Target, a phosphoribulokinase/uridine kinase domain-containing protein from the Bacteroidota/Chlorobiota group: MIIGIGGVSTAGKSSLAFQLRKHFSPKAKVKILCQDDFILPESEIPRIKKHIDWECPDSIDHDMYFQALQRERKVNEIIISEGLFAFNDERVGSLYDKRIFLMIERETFWKRKLADLRWGKEPEWYIEHIWNNYLKFGKIASERENVLRLHSDSKVDLEKVLEYLL

Starting binder, a nanobody: QVQLQESGGGLVQAGGSLRLSCAASGNIFIDNSTGWYRQAPGKEREFVAGISSSDVLRYADSVKGRFTISRDNAKNTVYLQMNSLKPEDTAVYYCAVLPPGAPFDSGGFLYWGQGTQVTVSS

Modelled complex:
């Protein structure tokens, strides 16, 4: 089973992925793939205002990501794929058996992003760029079937997620 | 509290080999990225090699083809195999853990090791 988890930066994708693996292990082999681990070499990434655009679809090595999903499927029972652009590439999207989309309000995104110093202090124009790229490239079509859509401004209900995954 | 401990450093002649190990007190490598960093006297700490949470490998240009990073999840250990060592490789080597998706030069480190000295003599 391959589970896709989408949502903007700070929506709680990695936290949900860890909770799901904790739940299914040790009875099942579970692998988490973080899409941000598949960033192209810096020289191949587009630029915005002379900065590297880390947060656009063209920053991701989608071929490497697709190949990794196919390899991990052969040796794991559950694959959790999470990323801002987890639903952007059609080939990758076709591999998902289940889809979870985490939504947060713009105010929650800004608050969490300003408090998140893991990548240093990011300029406000770049934080806004991340939100805009999310709206443009990171959302899943509202009409798409077989998607669990959750608000994650507060703690996600893990039991609701597990029920969907049955 | 998770603690990282490096081992395998020492004195070696140029052209020699060493294997560094990074052991963790908790089971953290499977869910996180791990990097090796080094600091020579009077220089800033620099990235050497990394293995992401998704098993993507990264190397500094100065060590490509000579150094190999690997992870053994069963032993909860990350390794750095260093071959064809040069005097310029002399430094204290640190392992560090980063969250998934964090760039190895991002400064977003969760845990650092104590360091192990590597000295390469000519």
């Amino acid at each position: 089973m391959i589970i896709g988890i989408g949502g903007v930066s700070t929506a709680g994708k990695s936290s949900l992925a860890f909770q799901l693996r904790k739940h299914f292990s040790p009875k099942a082999k579970v692998k988490i793939l973080c899409q941000d681990d598949f960033i192209l070499p810096e020289s191949e990434i587009p630029r915005i205002k002379k900065h590297i655009d880390w947060e656009c679809p063209d920053s991701i090595d989608h071929d490497m990501y697709f190949q990794a999903l196919q390899r991990e499927r052969k040796v794991n029972e559950i694959i959790i794929s999470e990323g801002l652009f987890a639903f952007n590439d059609e080939r990758v999207g076709s591999l998902y058996d289940k889809r979870i989309f985490l939504m947060i309000e713009r105010e929650t995104f800004w608050k969490r992003k300003l408090a998140d110093l893991r990548w240093g202090k990011e300029p406000e124009w770049y934080i806004e760029h991340i939100w805009n790229n999310y709206l443009k490239f990171g959302k899943i079509a509202s009409e798409r079937e077989n998607v669990l859509r959750l608000h994650s401004d507060s703690k996600v209900d893990l039991e609701k997620v597990l029920e969907y995954l049955l | 509290q998770v603690q990282l401990q490096e081992s395998g450093g020492g004195l070696v002649q140029a052209g020699g080999s060493l294997r560094l190990s990074c052991a963790a007190s908790g089971n953290i490598f499977i869910d996180n990225s791990t990097g090796w960093y080094r600091q020579a006297p009077g220089k800033e700490r620099e990235f050497v090699a990394g293995i992401s949470s998704s098993d993507v490998l990264r190397y500094a240009d100065s060590v490509k083809g000579r150094f190999t990073i690997s992870r053994d999840n069963a032993k909860n250990t990350v390794y750095l195999q260093m071959n064809s060592l040069k005097p310029e490789d002399t430094a204290v080597y640190y392992c560090a853990v980063l969250p998934p998706g964090a760039p190895f030069d991002s400064g977003g480190f969760l845990y650092w090791g104590q360091g192990t000295q590597v000295t390469v003599s000519s």

The site centred on target residues C34 to I39, including the acidic pair D36 and D37. Around them lay the aromatic F18, W54 and W119, the basic R21 and K31, and the acidic E42, E55 and E82. The nanobody's CDR2 gathered around target D37, its CDR3 reached from C34 to W119, and its CDR1 met F18 and R21. Numbering is sequential along each chain and follows no antibody scheme.

All structures and binding effects here were predicted by a model, and none was measured. Each trial made substitutions in the template, meaning the best design up to that point.

## Trial 1: S52N/G101Y

Relative to the template, S52N/G101Y was predicted to strongly disfavor complex formation. Binder S52 in CDR2 had rested against target D37, while G101 in CDR3 had hydrogen-bonded to it through the backbone. The variant could not be placed reliably, so its contacts were unknown. Two larger side chains may have crowded D37, but neither could be blamed alone.

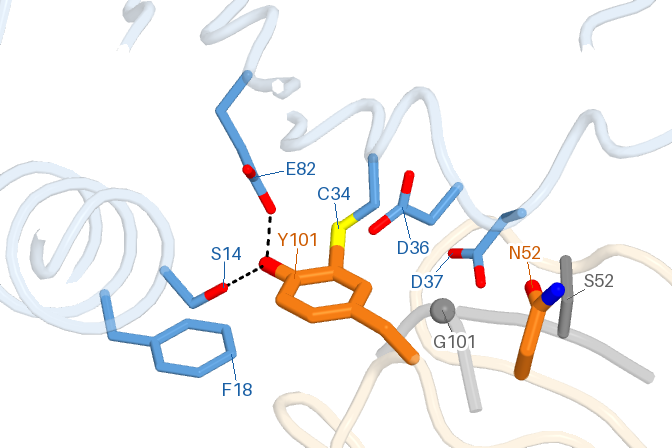
S52N/G101Y near target C34, D36 and D37, with old side chains gray, new ones orange and target residues blue. These views use one predicted model apiece and draw its polar contacts as dashes; the text counts only contacts that most of the models share.

## Trial 2: P100R/S106N

For P100R/S106N, predicted affinity improved, and this variant became the template. In CDR3, P100 had touched only target C34. Arginine kept that contact, lay against F18 and formed a salt bridge with E82. Binder position 106 exchanged packing on target W119 for a hydrogen bond to E42, and binder P103 also left W119. Both new side chains offered hydrogen-bond donors to acidic partners, so either could have contributed.

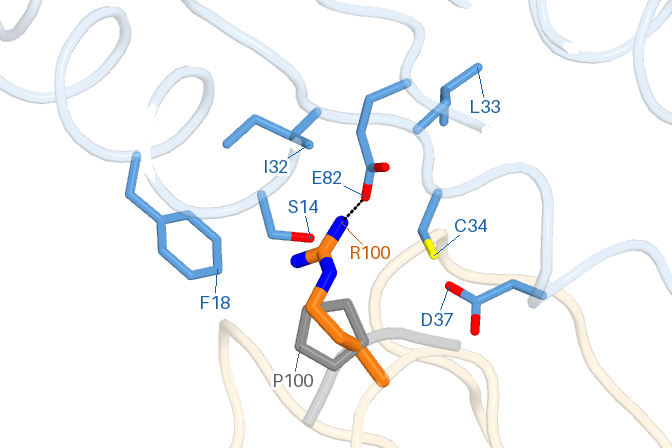
P100R with target F18, C34 and E82.

## Trial 3: I30V/R100Q

In silico, I30V/R100Q lowered affinity sharply. Position 30 in CDR1 only grazed target R21, as either isoleucine or valine. Binder Q100 still lay against target F18 and C34 but, being neutral, lost the salt bridge with E82. Binder P103 returned to target W119. The missing charge was the likelier cause, although the substitutions were not tested separately.

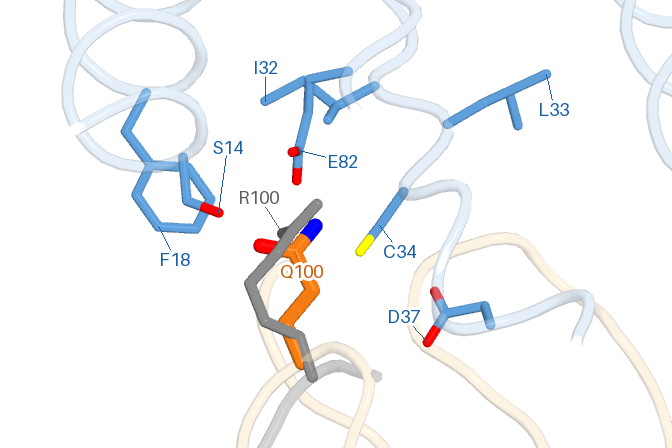
R100Q with target F18, C34 and E82.

## Trial 4: N32Y/P103R

With N32Y/P103R, modelled engagement of the target intensified, and both substitutions were carried forward. Position 32 in CDR1 had no stable contact before or after. In CDR3, P103 had packed against target I39 and W54, whereas arginine lay against W54 and W119 and formed a salt bridge with E55. Neighbouring binder A102 gained a backbone hydrogen bond with target D36 and contact with D37. Arginine's long, flat-tipped cation suits tryptophans beside an acid, though an indirect contribution from Y32 remained possible.

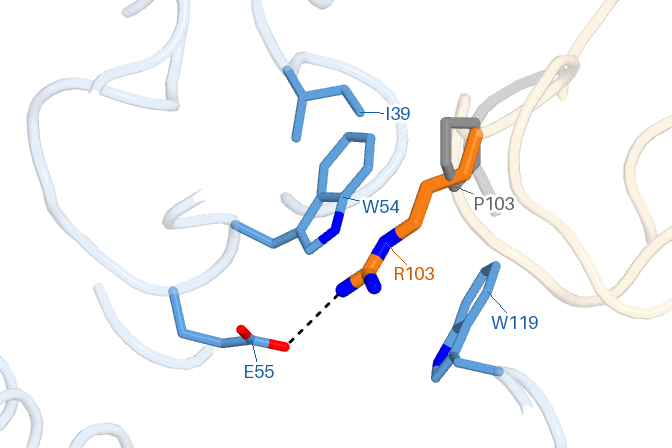
P103R with target I39, W54, E55 and W119.

## Trial 5: R100F

All told, the R100F variant was expected to bind much more weakly. Phenylalanine retained contact with target C34 but lost both F18 and the salt bridge with E82. Binder A102 also came away from target D37, and binder N106 from target W54. This single substitution showed that an aromatic ring was no replacement for arginine. As with glutamine, the absence of a charge able to reach E82 probably mattered.

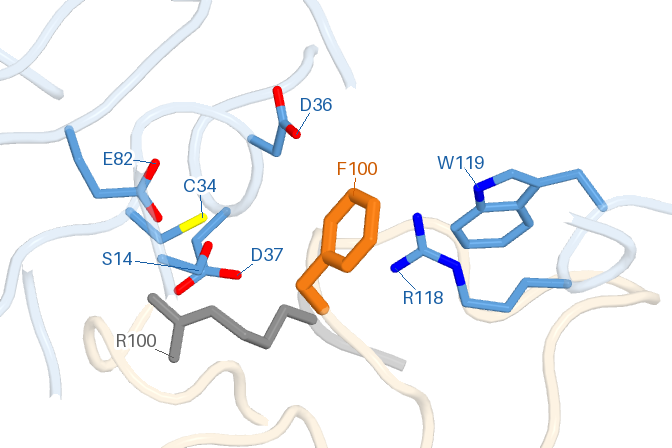
R100F with target C34, D37 and E82.

## Trial 6: G101I/G108S

Compared with the template, G101I/G108S seemed to strongly disfavor the modelled complex. Both CDR3 glycines had made backbone hydrogen bonds, G101 to target D37 and G108 to target R118, and their replacements merely brushed the surface. Binder R100 gained a salt bridge with target D36 and contact with W119 but left F18, while binder A102 lost its hold on target D36 and D37. Glycine permits tight approaches and unusual backbone angles, which one or both positions may have needed.

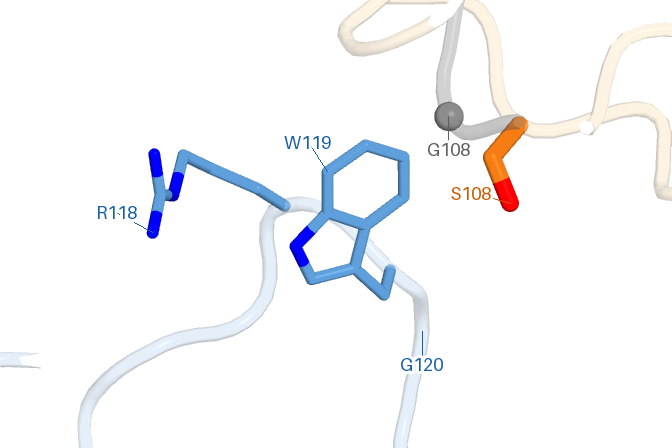
G108S with target R118, W119 and G120.

## Trial 7: A102G

A102G improved on the template's predicted affinity and was carried forward. This CDR3 alanine had packed against target D37 and I39 and shared a backbone hydrogen bond with D36. Glycine kept only the hydrogen bond, so the contacts did not explain the gain. Removing the methyl group may have relieved crowding or let the loop adopt a more comfortable conformation.

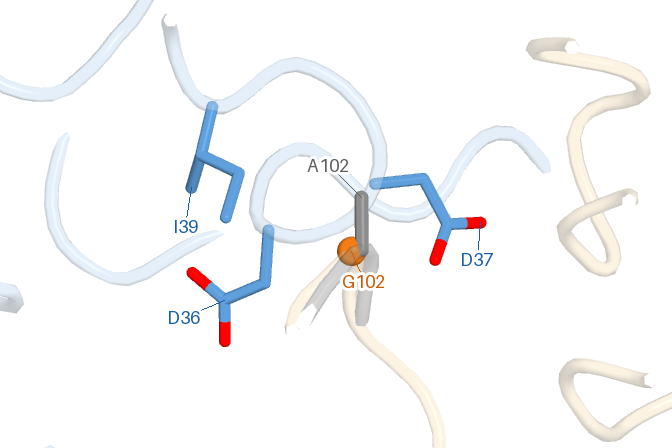
A102G with target D36, D37 and I39.

## Trial 8: S52A/N106T

In silico, S52A/N106T left affinity about the same, and the template was retained. Binder A52 sat against target D37 as serine had. Binder T106 kept asparagine's contact with target W54 but lost the hydrogen bond to E42. That bond therefore appeared dispensable, unless the two substitutions offset one another.

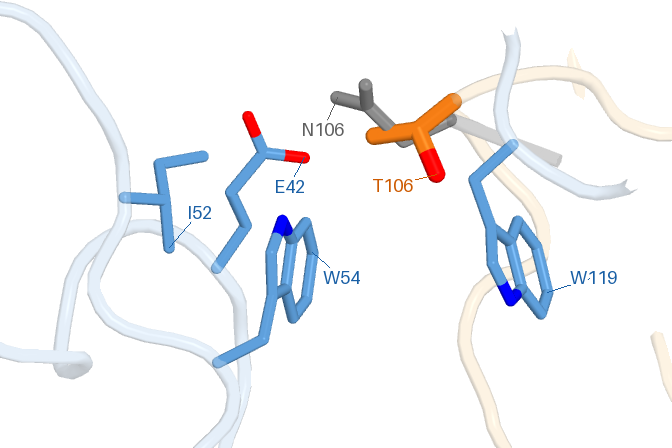
N106T with target E42, W54 and W119.

## Trial 9: S52M/S53G

Predicted engagement of the target by the S52M/S53G variant waned. Binder M52 still packed against target D37, but G53 lacked serine's hydrogen bond to D37 and only skimmed it and K31. Binder S54 lost contact with target L33, V56 lost D37, and R100 lost its salt bridge with E82. Added bulk, the missing hydroxyl or both may have shifted CDR2, with effects extending to CDR3.

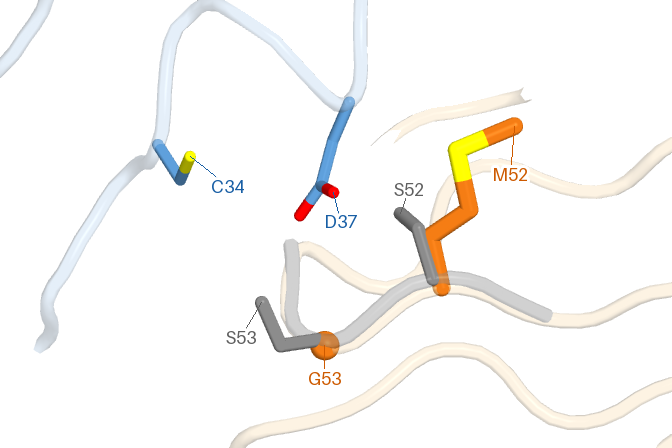
S52M/S53G with target C34 and D37.

## Trial 10: S52A

Taken alone, S52A was expected to bind essentially no differently, so it was not adopted. Alanine preserved the packing against target D37, suggesting that binder position 52 did not need a hydroxyl. The hydrogen bond from binder N106 to target E42 disappeared here too, again without evident cost.

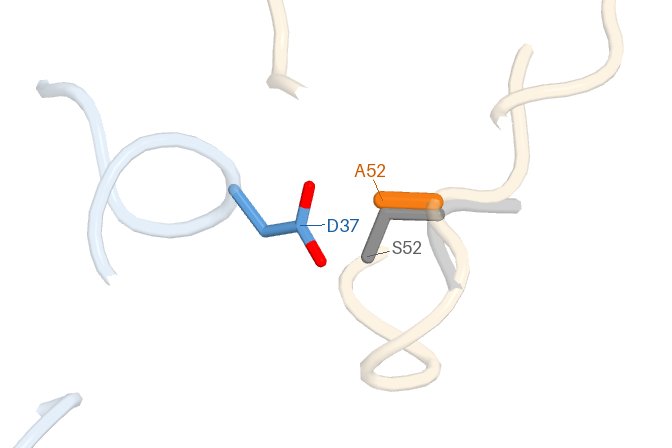
S52A with target D37.

## Trial 11: S52N/G102L

Relative to the template, S52N/G102L was computed to disfavor complex formation markedly. Binder N52 added a hydrogen bond to the backbone of target D37. Binder L102 packed against target D37 and I39 but gave up the backbone bond with D36. Binder S54, V56 and N106 lost contact with target L33, D37 and W54, respectively. A penalty for leucine would fit glycine's advantage over alanine, but asparagine had also appeared in the first trial and might have shared responsibility.

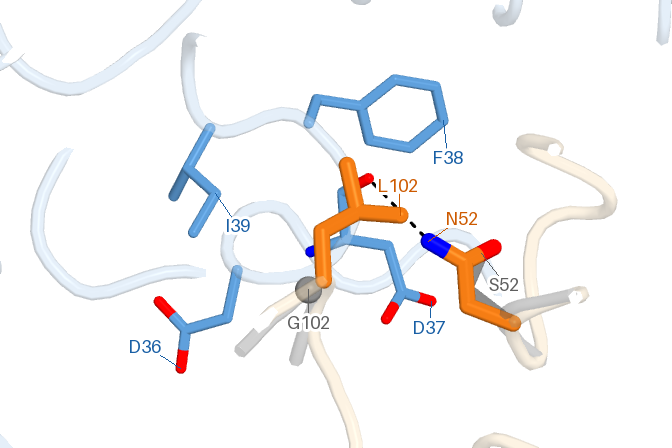
S52N/G102L with target D36, D37, F38 and I39.

## Trial 12: S52I

S52I brought a steep decline in predicted affinity. Serine had fitted against target D37, whereas the isoleucine variant had no dependable bound arrangement to inspect. Since alanine was tolerated and every variant with a larger residue here fared worse, binder position 52 probably had little spare room. Isoleucine, which branches close to the backbone, may have been especially awkward.

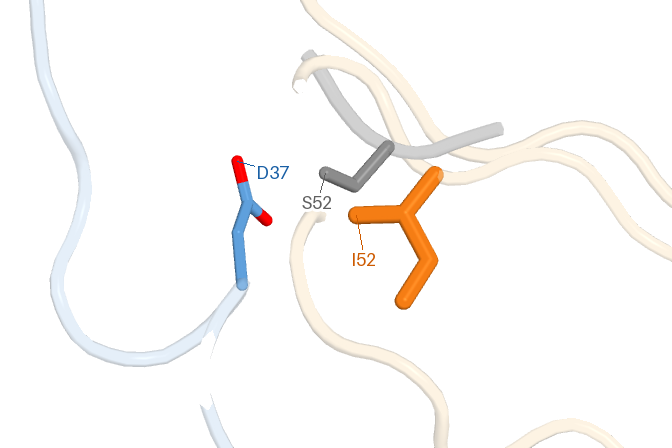
S52I with target D37.

## Trial 13: I30G/S53I

In silico, I30G/S53I lowered affinity despite several new contacts. Binder G30 made a backbone hydrogen bond to target R21. Binder I53 traded serine's hydrogen bond to target D37 for packing against F18 and C34 and a backbone bond to K31, while binder S52 picked up a bond to D37. However, binder R100 lost its salt bridge with target E82. Isoleucine may have intruded on the surface that arginine used, although an effect of G30 could not be excluded.

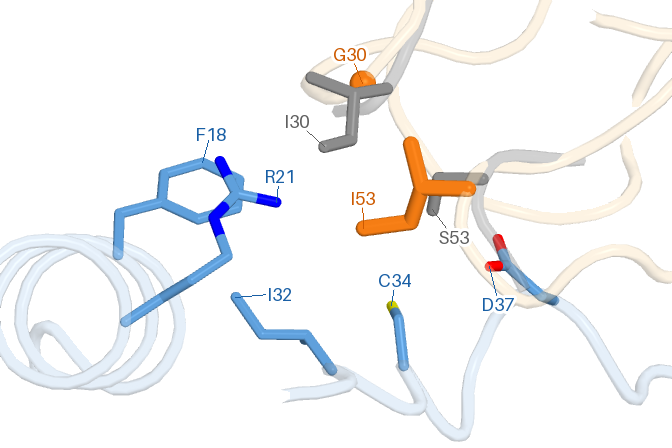
I30G/S53I with target F18, R21, C34 and D37.

## Trial 14: S54F

With S54F, predicted engagement of the target fell away sharply. This CDR2 serine had nestled against target L33, D37 and F38, hydrogen-bonding to the backbone of C34 and to D37 through both its side chain and its backbone. The variant yielded no trustworthy complex. Phenylalanine had no hydroxyl to offer and was probably too large for this snug polar position.

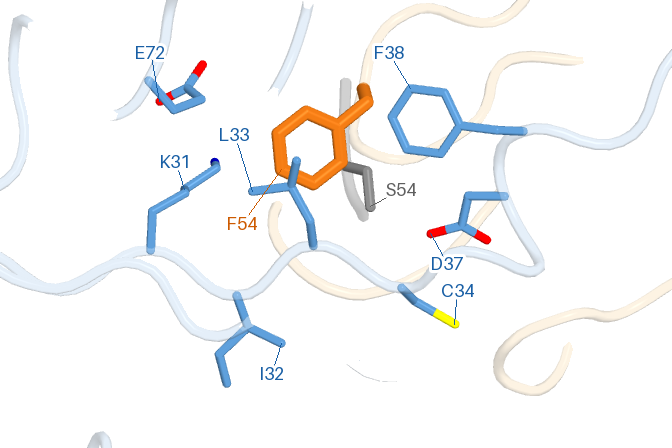
S54F with target L33, C34, D37 and F38.

## Trial 15: D55P/N106D

Overall, the D55P/N106D variant was expected to bind more weakly. D55 in CDR2 had formed a salt bridge with target K31, despite lying near the like-charged E72, and proline made no lasting contact. Binder S54 gained a backbone bond to target K31 but lost L33 and its bond to C34. Binder D106 left target E42 and W54 for W119. The lost salt bridge, proline's rigidity and repulsion from E42 were all plausible causes.

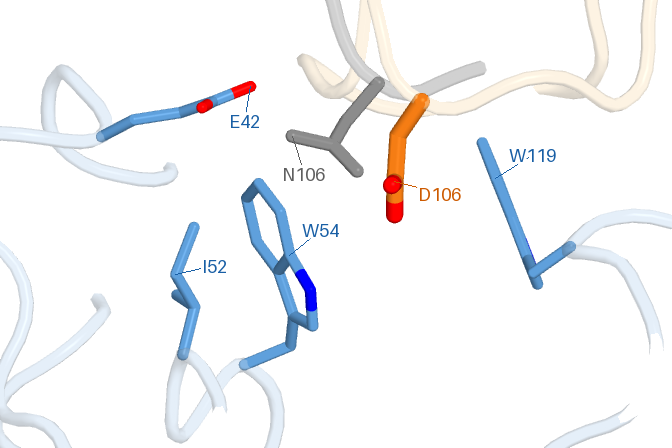
N106D with target E42, W54 and W119.

## Trial 16: I30E

Against the template, I30E seemed to leave the predicted complex about as favorable, and it was not kept. Glutamate turned a glancing contact with target R21 into a salt bridge. Binder D31 already paired with R21, and a second charge there may have gained little over its interactions with water.

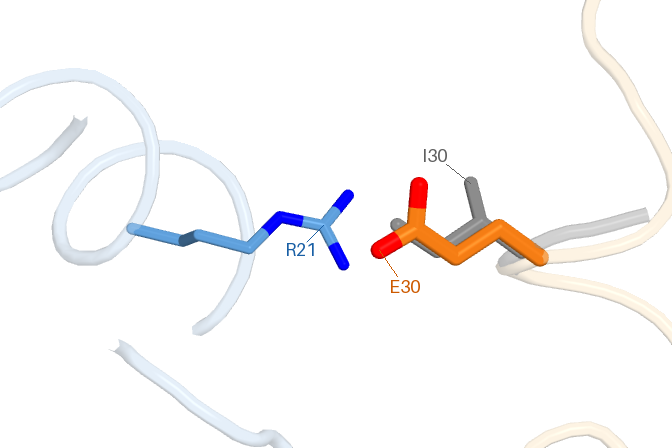
I30E with target R21.

## Trial 17: V56W/R103E

For V56W/R103E, predicted affinity declined greatly. V56 in CDR2 had packed against target D37, F38 and M64, and binder R103 had joined target W54, W119 and E55. No reliable arrangement emerged for the variant. Tryptophan may have overfilled valine's space, and glutamate would be expected to repel E55, so either could have been responsible.

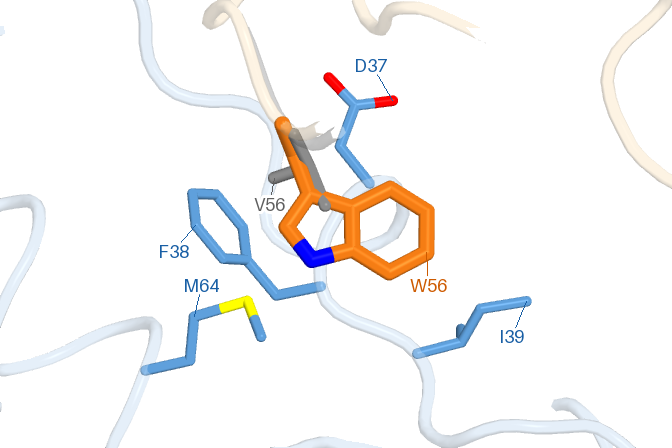
V56W laid onto the template's pose, with target D37, F38, I39 and M64.

## The resulting design

The best design carried N32Y/P100R/A102G/P103R/S106N. It was predicted to bind far better than the starting nanobody, with a confidently modelled interface.

Final sequence: QVQLQESGGGLVQAGGSLRLSCAASGNIFIDYSTGWYRQAPGKEREFVAGISSSDVLRYADSVKGRFTISRDNAKNTVYLQMNSLKPEDTAVYYCAVLPRGGRFDNGGFLYWGQGTQVTVSS

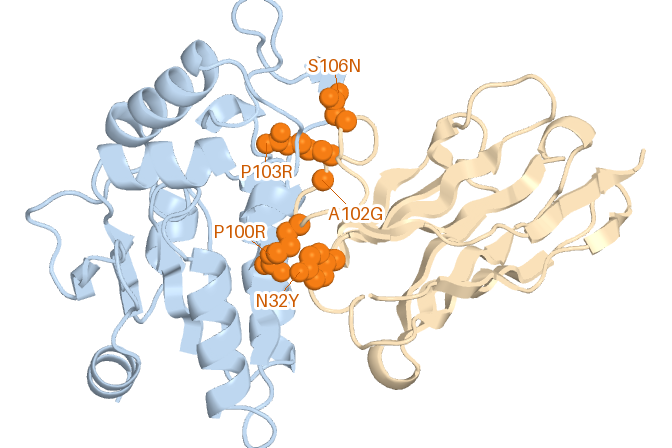
The whole final complex, with the target pale blue, the binder pale orange and side chains that differ from the start as orange spheres.

## What this target wants

The predictions favored small residues around target D36 and D37. In the binder's CDR2, this meant serine or alanine at 52, hydrogen-bonding serines at 53 and 54, and a compact valine at 56. In CDR3, glycines at 101, 102 and 108 accompanied backbone hydrogen bonds to target D37, D36 and R118, respectively. Single substitutions supported the preferences at 52, 54 and 102, while the others rested on paired changes.

Farther out, the predictions favored arginine where an acid lay beside aromatic surface: binder R100 at target E82 and F18, and binder R103 at target E55, W54 and W119. Binder D31 and D55 supplied complementary charges for target R21 and K31. Binder position 30 accepted glutamate and 106 accepted threonine, with no predicted gain.

The changes to avoid, by these predictions, were added bulk around target D37, replacement of either arginine, and probably new acids facing target E42 or E55. Extra contacts alone were a poor guide, since a new salt bridge made no appreciable difference while removing a methyl group improved predicted binding.